# Tuning an antibody against a spider condensin protein

Target sequence: MTITLFVLASRDTNIIVRKQIIQSLTNILETYPDNPKAQECWLKCVFPLVQDPENTVQAKVLGVVEEKFLQNMLSDRNEEREALFLLLEKLAHGEYLPYQRYLRKAFKCWQNEKKLK

Starting antibody Fv: VH: QVQLQESGPGLVKPSETLSLTCTVSGGSVSSKRWSWIRQPPGKGLEWIGYIFPLGITSYNPSLKSRVTISVDTAKNQFSLNLNSVTAADTAVYYCARQSSRETAYSYQVYGMDVWGQGTPVTVSS VL: DIVMTQSPLSLPVTPGEPASMSCRSSQSLLSKRGKQYLDWYLQKPGQSPQLLIYLASNRFSGVSDRFSGSGSGTNFTLKISRVEAEDVGVYYCMQRVSVPGTFGPGTKVDIK

Co-folded model of the target and the binder:
């Protein structure tokens, strides 16, 4: 029930609403990176907006995706790598398997910016 | 239910490359963290490194210049290559999996919860 | 690298009696989110290691409730409430707070 309201807010016609939900759900995930509900909300509501038609919304999402995937991948601290791996495990199976296309779009942007893995 | 089995040559000449493969059964290599660990004769355990399936790796800095870990999703296997071996690389080599358990409130990320039997490797002329 | 030490290195035990061993790290194993990244493994004679305790105090699935882990920061303890013959082997602690993960030298538990 609650996640449905977040999905609706993430698709609101008002770009301010979409940007607010991106920030709010990303802050929740940063506070509770191993919480399954926080992960679900972020993956369903934020991650797809990497393809948002509004450039400023798209850029905001790409910034938070970079933090969650690229920066954590480079960390020597296991806790940061764990947060990344938990999200990647969700993307590897089931209902989130199609969401891998959003990660591929982010990789393309990182390649164009010469951020190597 | 998940089982791991190491395979590869038991004898490797100095300066050559040690190549080992871990075959995963009862589960998929595509989603977990897969590790290599070794144990020299009569000694303790040394972590070599791991791979996560998208090619994300982490290596022990003491071995990083010589080690490569890779995954073959089609064969459901992951592999270790260790270049330029010496007698110091003589050990039993283990592959292992690290997984997690989801609760309503958090993920519990385990240590290495499934291990292979180990395969002895001797580096000798 | 974080150096792990264990004491005693050899622990003769009597079946039915309690046993205790310690593990110390050169740096804190406490994460920003309050987790203690310390695991315990048992390697029985001729076998691969097996996970007993993860994150300092959590028993892995199928591990007897005779085993308990405790501690924080740099000092950790594994206890066996009643030793059984099947508990013989080498007990390793391992930190995984940062790369590289490192093991202690082991505590060898033998029946006396």
């Amino acid at each position: 029930m609650t996640i449905t309201l977040f999905v609706l807010a993430s698709r609101d016609t008002n770009i301010i609403v979409r940007k607010q939900i991106i920030q709010s759900l990303t802050n929740i995930l940063e506070t509770y990176p191993d919480n399954p509900k926080a992960q679900e909300c972020w993956l369903k509501c934020v991650f797809p907006l990497v393809q948002d038609p509004e450039n400023t919304v798209q850029a905001k999402v790409l910034g938070v995706v970079e933090e969650k995937f690229l920066q954590n991948m480079l960390s020597d601290r296991n806790e940061e790598r764990e947060a990344l791996f938990l999200l990647l495990e969700k993307l590897a199976h089931g209902e989130y398997l199609p969401y891998q296309r959003y990660l591929r779009k982010a990789f393309k942007c990182w390649q164009n910016e010469k951020k190597l893995k | 239910q998940v089982q791991l089995q190491e395979s590869g040559p038991g004898l490797v000449k100095p300066s050559e490359t040690l190549s080992l493969t871990c075959t995963v059964s009862g589960g998929s290599v595509s989603s977990k963290r897969w590790s290599w660990i070794r144990q020299p004769p009569g000694k303790g355990l040394e972590w070599i490194g791991y791979i996560f399936p998208l090619g994300i790796t982490s290596y022990n800095p003491s071995l990083k210049s010589r080690v490569t870990i890779s995954v073959d999703t089609a064969k459901n296997q992951f592999s270790l290559n260790l270049n330029s071996v010496t007698a110091a690389d003589t050990a039993v080599y283990y592959c292992a999996r690290q997984s997690s358990r989801e609760t309503a409130y958090s993920y519990q990320v385990y240590g290495m919860d499934v291990w292979g039997q180990g395969t002895p490797v001797t580096v000798s002329s | 690298d974080i150096v792990m030490t264990q004491s005693p290195l050899s622990l003769p035990v009597t079946p039915g009696e309690p046993a205790s061993m310690s593990c110390r790290s050169s740096q804190s194993l406490l994460s920003k989110r309050g987790k203690q990244y310390l695991d315990w493994y048992l390697q029985k004679p001729g076998q691969s290691p097996q996970l007993l305790i993860y994150l300092a105090s959590n028993r892995f699935s199928g591990v007897s409730d005779r085993f308990s882990g405790s501690g924080s920061g740099t000092n950790f303890t594994l206890k066996i409430s009643r030793v059984e013959a099947e508990d013989v082997g080498v007990y390793y602690c391992m930190q995984r707070v940062s790369v590289p993960g490192t093991f202690g030298p082991g505590t060898k538990v033998d029946i006396k």

The target is a condensin complex subunit 1 C-terminal domain-containing protein from Araneus ventricosus, possibly just one domain of it. HC and LC mark the antibody's heavy and light chains, each numbered sequentially. Nothing here has been made or assayed, so all structures and binding effects are predictions.

The site is largely helical, with a hydrophobic patch at target Phe85, Leu86 and Leu88 that meets CDR-H2 and CDR-H3. CDR-H3 also follows the target's Asp34 loop. The LC engages acidic target Glu79 and Glu82 and the backbone of Asp76 and Asn78.

Each variant is built on and compared with the baseline, the best design so far.

## 1. What does HC Pro53Leu do in CDR-H2?

Result: Computed binding is about the same, and the baseline stays.

HC Pro53 has no consistent target contact at this stage, whereas leucine reaches target Leu88, Glu89 and Ala92. Touching more surface does not automatically improve a design.

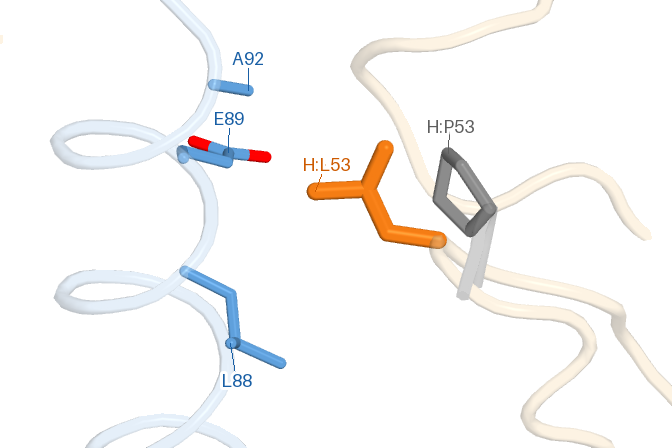
HC Pro53Leu, with the old side chain in gray, the new one in orange, and target Leu88, Glu89 and Ala92 in blue. Dashes in these pictures mark polar contacts in a single prediction; a bond that most other predictions lack is treated as absent in the text.

## 2. How does HC Ser106Val/LC Ser98Leu fare?

Result: The variant ranks higher and becomes the baseline.

Both serines only graze the target. In CDR-H3, Val106 now rests against target Asp34, and in CDR-L3, Leu98 lies against target Arg77. Larger nonpolar side chains may fill space the serines leave open, but CDR-H2 contacts shift too, and neither mutation can be credited alone.

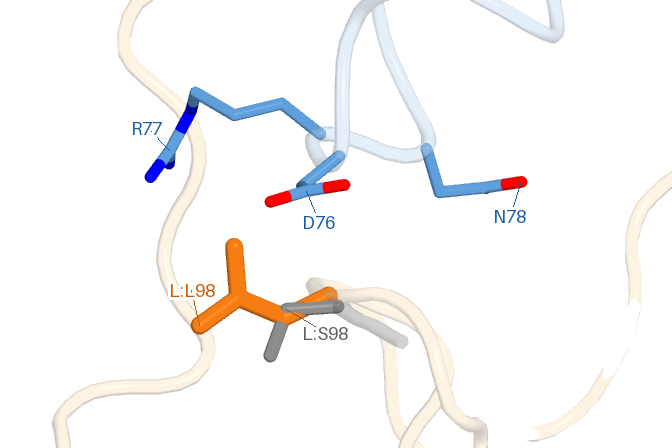
LC Ser98Leu beside target Asp76, Arg77 and Asn78.

## 3. What happens with LC Tyr37Thr in CDR-L1?

Result: Computed binding goes down, so tyrosine stays.

LC Tyr37 lies against target Glu79 and Glu82 and hydrogen-bonds to the latter. Threonine also has a hydroxyl, but appears too short to reach them. A new salt bridge from LC Lys32 to target Glu80 does not rescue the variant.

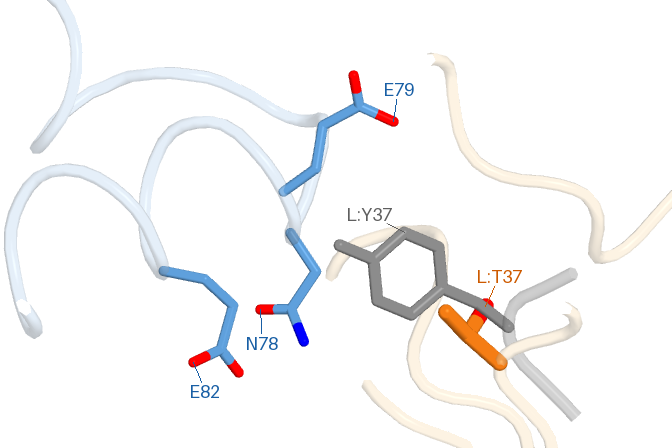
LC Tyr37Thr with target Asn78, Glu79 and Glu82.

## 4. What is the effect of HC Pro53Val/HC Val106Ser?

Result: The pair underperforms in silico and is dropped.

In this baseline, HC Pro53 touches target Phe85, Leu88, Glu89 and Ala92; valine keeps only Leu88 and Ala92. Restoring HC Ser106 loosens the contact with target Asp34. Either change, or both, could account for the loss.

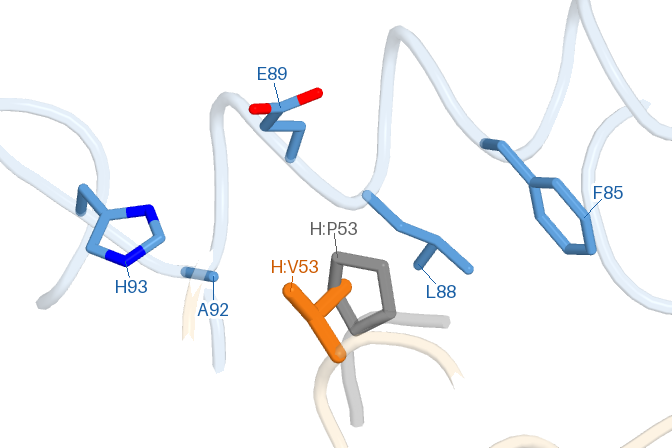
HC Pro53Val near target Phe85, Leu88, Glu89 and Ala92.

## 5. How does LC Tyr37Leu compare?

Result: It ranks lower, leaving the baseline in place.

Like threonine, leucine gives up tyrosine's contacts with target Glu79 and Glu82, and its nonpolar side chain offers a carboxylate no hydrogen bond. Some HC contacts also disappear, so the cost may not be purely local.

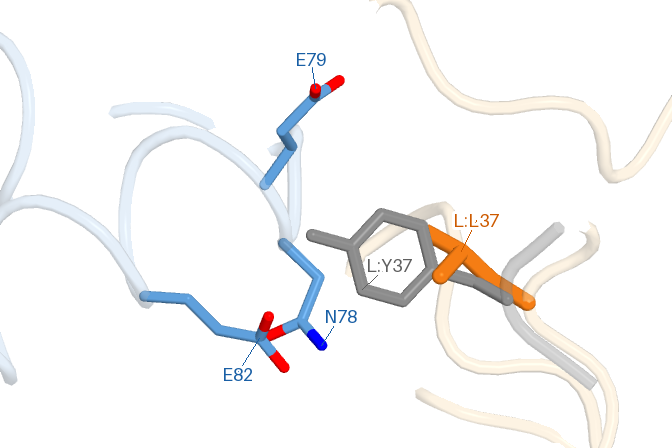
LC Tyr37Leu with target Asn78, Glu79 and Glu82.

## 6. What does HC Tyr105Phe do in CDR-H3?

Result: Predicted binding hardly moves, and the mutation is not kept.

Both residues hydrogen-bond to target Asn35 through their backbone. That bond does not involve tyrosine's hydroxyl, which probably explains why removing it matters little.

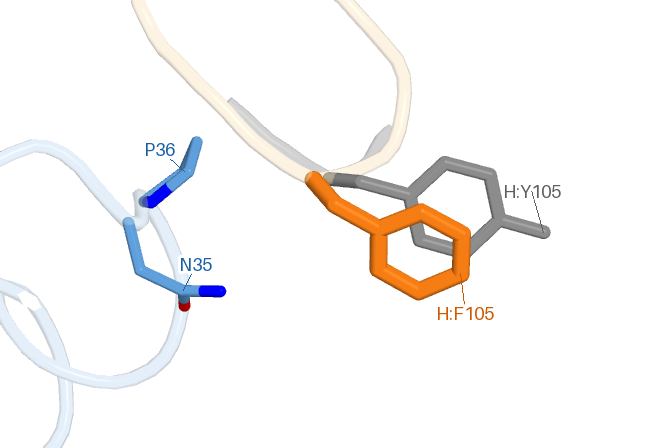
HC Tyr105Phe beside target Asn35 and Pro36.

## 7. What follows from LC Ser31Arg in CDR-L1?

Result: The predicted loss is large, and serine stays.

LC Ser31 hydrogen-bonds to target Glu79. Arginine still touches that glutamate, but loses the bond and brings its positive charge close to target Arg77. Repulsion and the missing bond are plausible causes. Before pairing a charge with an acidic residue, check that residue's neighbors.

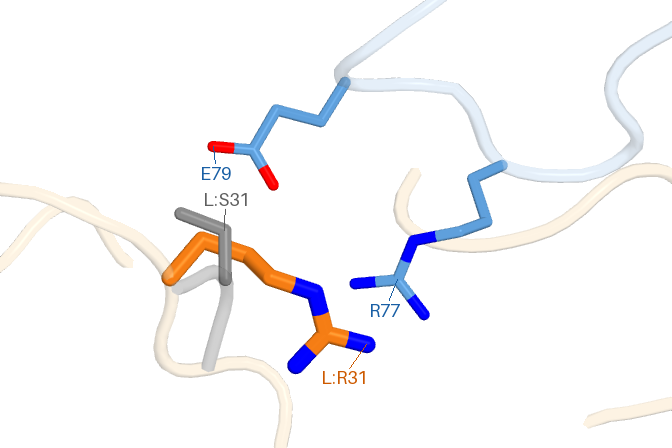
LC Ser31Arg with target Arg77 and Glu79.

## 8. Where does HC Glu102Lys/LC Leu98Phe rank?

Result: This pair is predicted to weaken binding and is set aside.

In CDR-H3, Glu102 touches target Pro36; lysine loses that contact and sits near the like-charged target Lys90. LC Phe98 leans on target Arg77 just as leucine does. Charge repulsion is the more visible suspect, though the mutations are not tested separately.

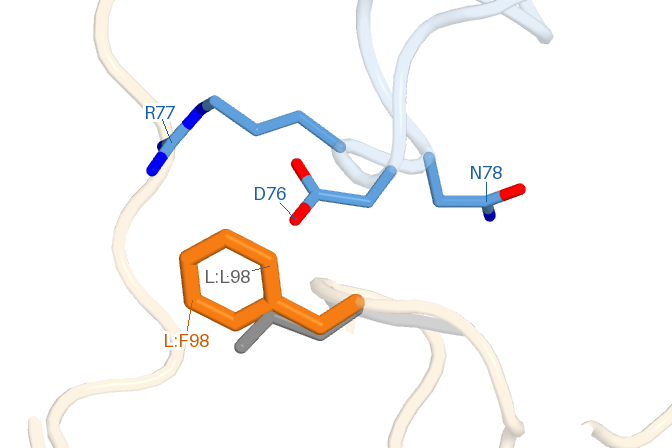
LC Leu98Phe beside target Asp76, Arg77 and Asn78.

## 9. What happens with HC Tyr107Thr in CDR-H3?

Result: Computed binding goes up, making this the new baseline.

Tyrosine spreads across target Asp34, Pro36, Gln39, Leu86 and Lys90, hydrogen-bonding to the last. Threonine keeps only the Leu86 contact and the backbone-to-backbone hydrogen bond with Asp34. Elsewhere, the backbone of HC Lys32 gains a bond to target Glu89.

The local contacts alone do not explain the gain. A compact residue may let the HC settle more comfortably against the target.

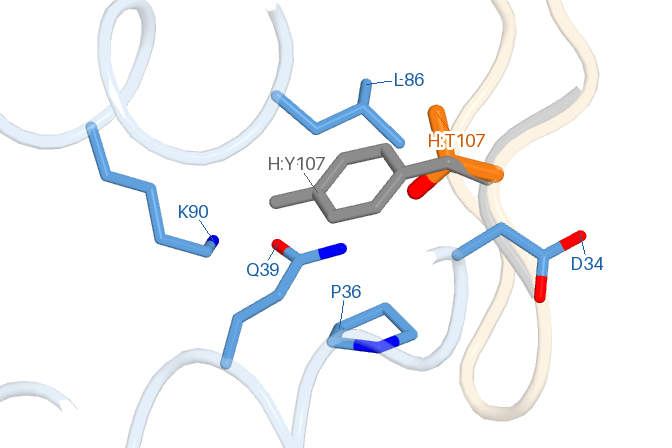
HC Tyr107Thr among target Asp34, Pro36, Gln39, Leu86 and Lys90.

## 10. How does HC Val109Phe fare in CDR-H3?

Result: It ranks about level with the baseline, which is retained.

Valine touches target Glu82, and phenylalanine adds Leu86. Meanwhile HC Pro53 loses contact with target Leu88, so the changes may offset each other.

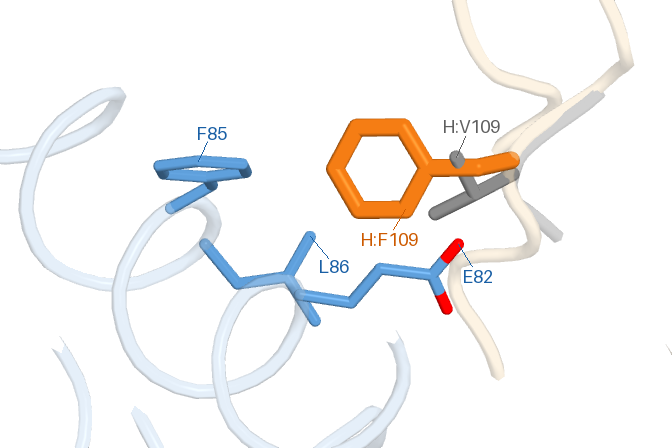
HC Val109Phe near target Glu82, Phe85 and Leu86.

## 11. What is the effect of HC Thr107Met?

Result: Methionine brings a predicted loss, so threonine remains.

It preserves the backbone bond to target Asp34 and the Leu86 contact, while adding packing against Asp34 and Pro36. However, the bond from HC Lys32 to target Glu89 disappears and CDR-H2 contacts rearrange. The longer side chain may disturb the fit elsewhere.

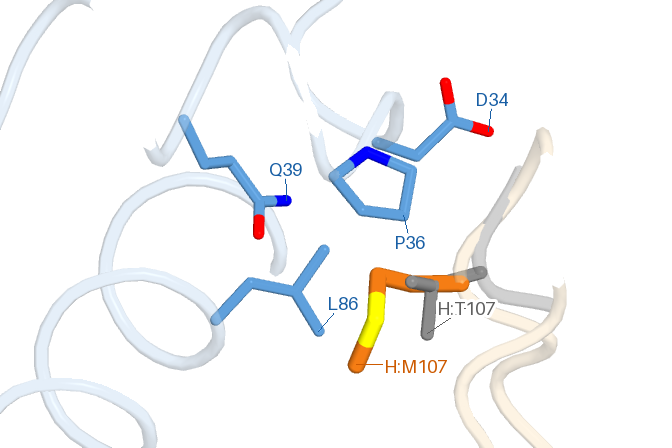
HC Thr107Met with target Asp34, Pro36, Gln39 and Leu86.

## 12. What does HC Thr107Leu do?

Result: Leucine underperforms in silico and is discarded.

It keeps threonine's contacts and presses against target Asp34, but again HC Lys32 loses its bond to target Glu89. Tyrosine, methionine and leucine all rank below threonine, suggesting that this position suits a small side chain, perhaps a polar or beta-branched one.

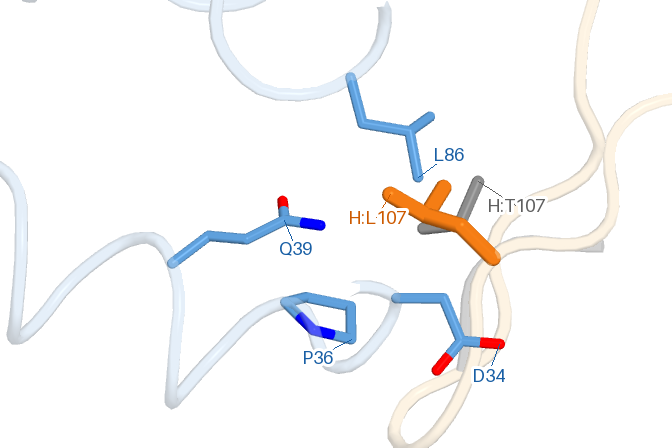
HC Thr107Leu with target Asp34, Pro36, Gln39 and Leu86.

## 13. How does HC Leu54Phe compare in CDR-H2?

Result: There is no clear predicted change, and leucine stays.

Leucine meets target Leu88 and Gln100. The ring extends this to Leu91 and Ala92, while HC Pro53 slips away from target Glu89. This surface seems to accommodate either hydrophobic residue without rewarding the extra size.

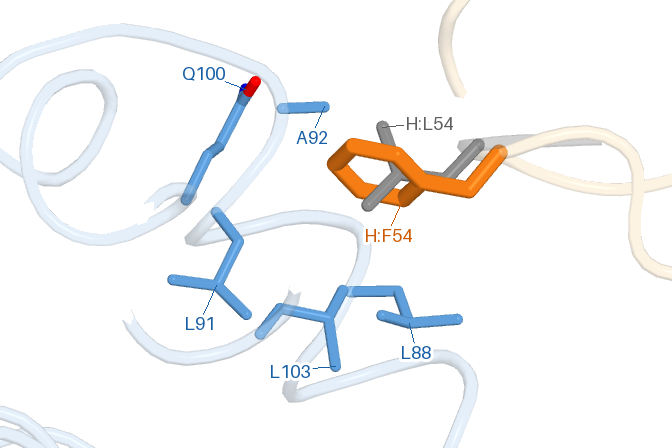
HC Leu54Phe near target Leu88, Leu91, Ala92 and Gln100.

## 14. What comes of HC Phe52Ser/LC Tyr37Leu?

Result: The variant ranks about the same, and neither mutation carries forward.

In CDR-H2, Phe52 sits against target Leu84, Phe85 and Leu88, a patch that serine only brushes. LC Leu37 again loses target Glu79 and Glu82.

The tie is surprising, since LC Tyr37Leu alone ranks lower on an earlier baseline. New hydrogen bonds, from HC Arg33 to the target Arg81 backbone and from HC Ser100 to target Glu89, may compensate, but the contacts give no firm explanation.

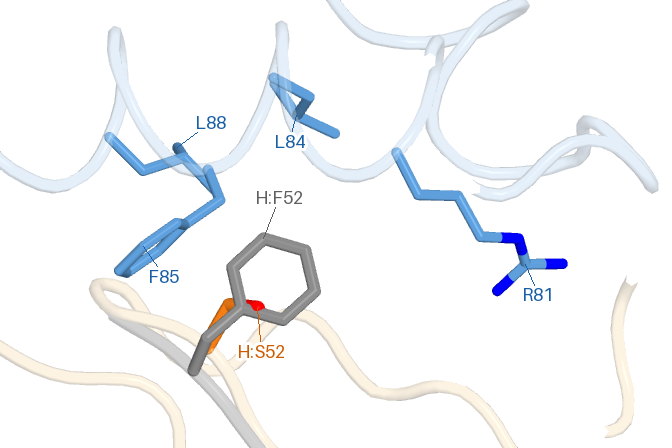
HC Phe52Ser with target Arg81, Leu84, Phe85 and Leu88.

## 15. What happens with HC Ser100Tyr in CDR-H3?

Result: This mutation is predicted to strengthen binding and joins the baseline.

Serine makes no lasting target contact in the baseline. Tyrosine lies against target Phe85, Leu86 and Glu89 and hydrogen-bonds to Glu89. It probably suits this spot because its ring can cover hydrophobic surface while its hydroxyl can meet the adjacent acid. Nearby, HC Arg33 trades a hydrogen bond with target Asn78 for contact with Phe85.

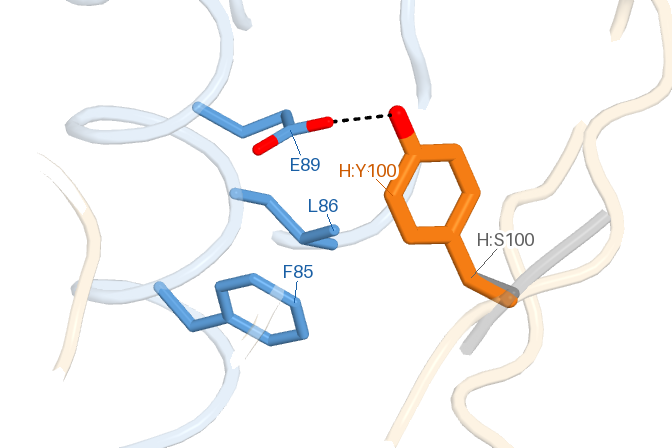
HC Ser100Tyr beside target Phe85, Leu86 and Glu89.

## 16. Where does LC Tyr37Gln rank?

Result: Computed binding holds roughly steady, and tyrosine is retained.

Glutamine only skims target Asn78, Glu79 and Glu82, and tyrosine's hydrogen bond to Glu82 is gone. That bond therefore seems dispensable here. Glutamine's polarity may help, or the later baselines may depend less on this position, which would also fit variant 14.

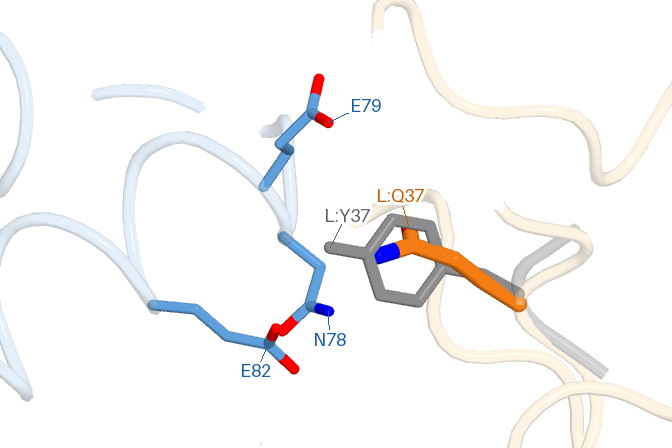
LC Tyr37Gln with target Asn78, Glu79 and Glu82.

## The final design

Variant 15 is the best overall. It carries HC Ser100Tyr/HC Ser106Val/HC Tyr107Thr/LC Ser98Leu, ranks far higher than the starting antibody, and has a confidently predicted interface.

Final sequence: VH: QVQLQESGPGLVKPSETLSLTCTVSGGSVSSKRWSWIRQPPGKGLEWIGYIFPLGITSYNPSLKSRVTISVDTAKNQFSLNLNSVTAADTAVYYCARQSYRETAYVTQVYGMDVWGQGTPVTVSS VL: DIVMTQSPLSLPVTPGEPASMSCRSSQSLLSKRGKQYLDWYLQKPGQSPQLLIYLASNRFSGVSDRFSGSGSGTNFTLKISRVEAEDVGVYYCMQRVLVPGTFGPGTKVDIK

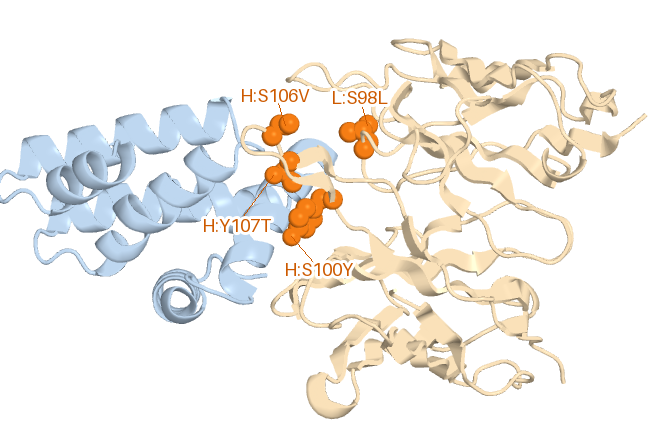
The whole final complex, with the target in pale blue, the antibody in pale orange and the mutated side chains as orange spheres.

## What this target wants from a binder

The predictions favor covering target Phe85, Leu86 and Leu88 while giving the surrounding acids polar partners. Tyrosine at HC 100 does both. Nonpolar HC Phe52, Pro53, Leu54, Ile56 and Val109 line this patch and its edges, though enlarging positions 53, 54 or 109 brings no predicted gain.

Along the target's Asp34 loop, the models favor backbone hydrogen bonds from HC 105 and 107, with compact threonine at 107. HC Val106 and LC Leu98 are favored as a pair, resting against target Asp34 and Arg77 respectively.

At target Glu79, small, hydrogen-bonding LC Ser31 is preferred to arginine, while LC Lys32, Arg33, Lys35 and Arg96 form salt bridges with the target's acids. Tyrosine is the safest choice at LC 37, although later baselines tolerate its replacement.

The predictions argue against bulky residues at HC 107, against new positive charge near target Arg77 and possibly Lys90, and against adding size merely to make more contacts.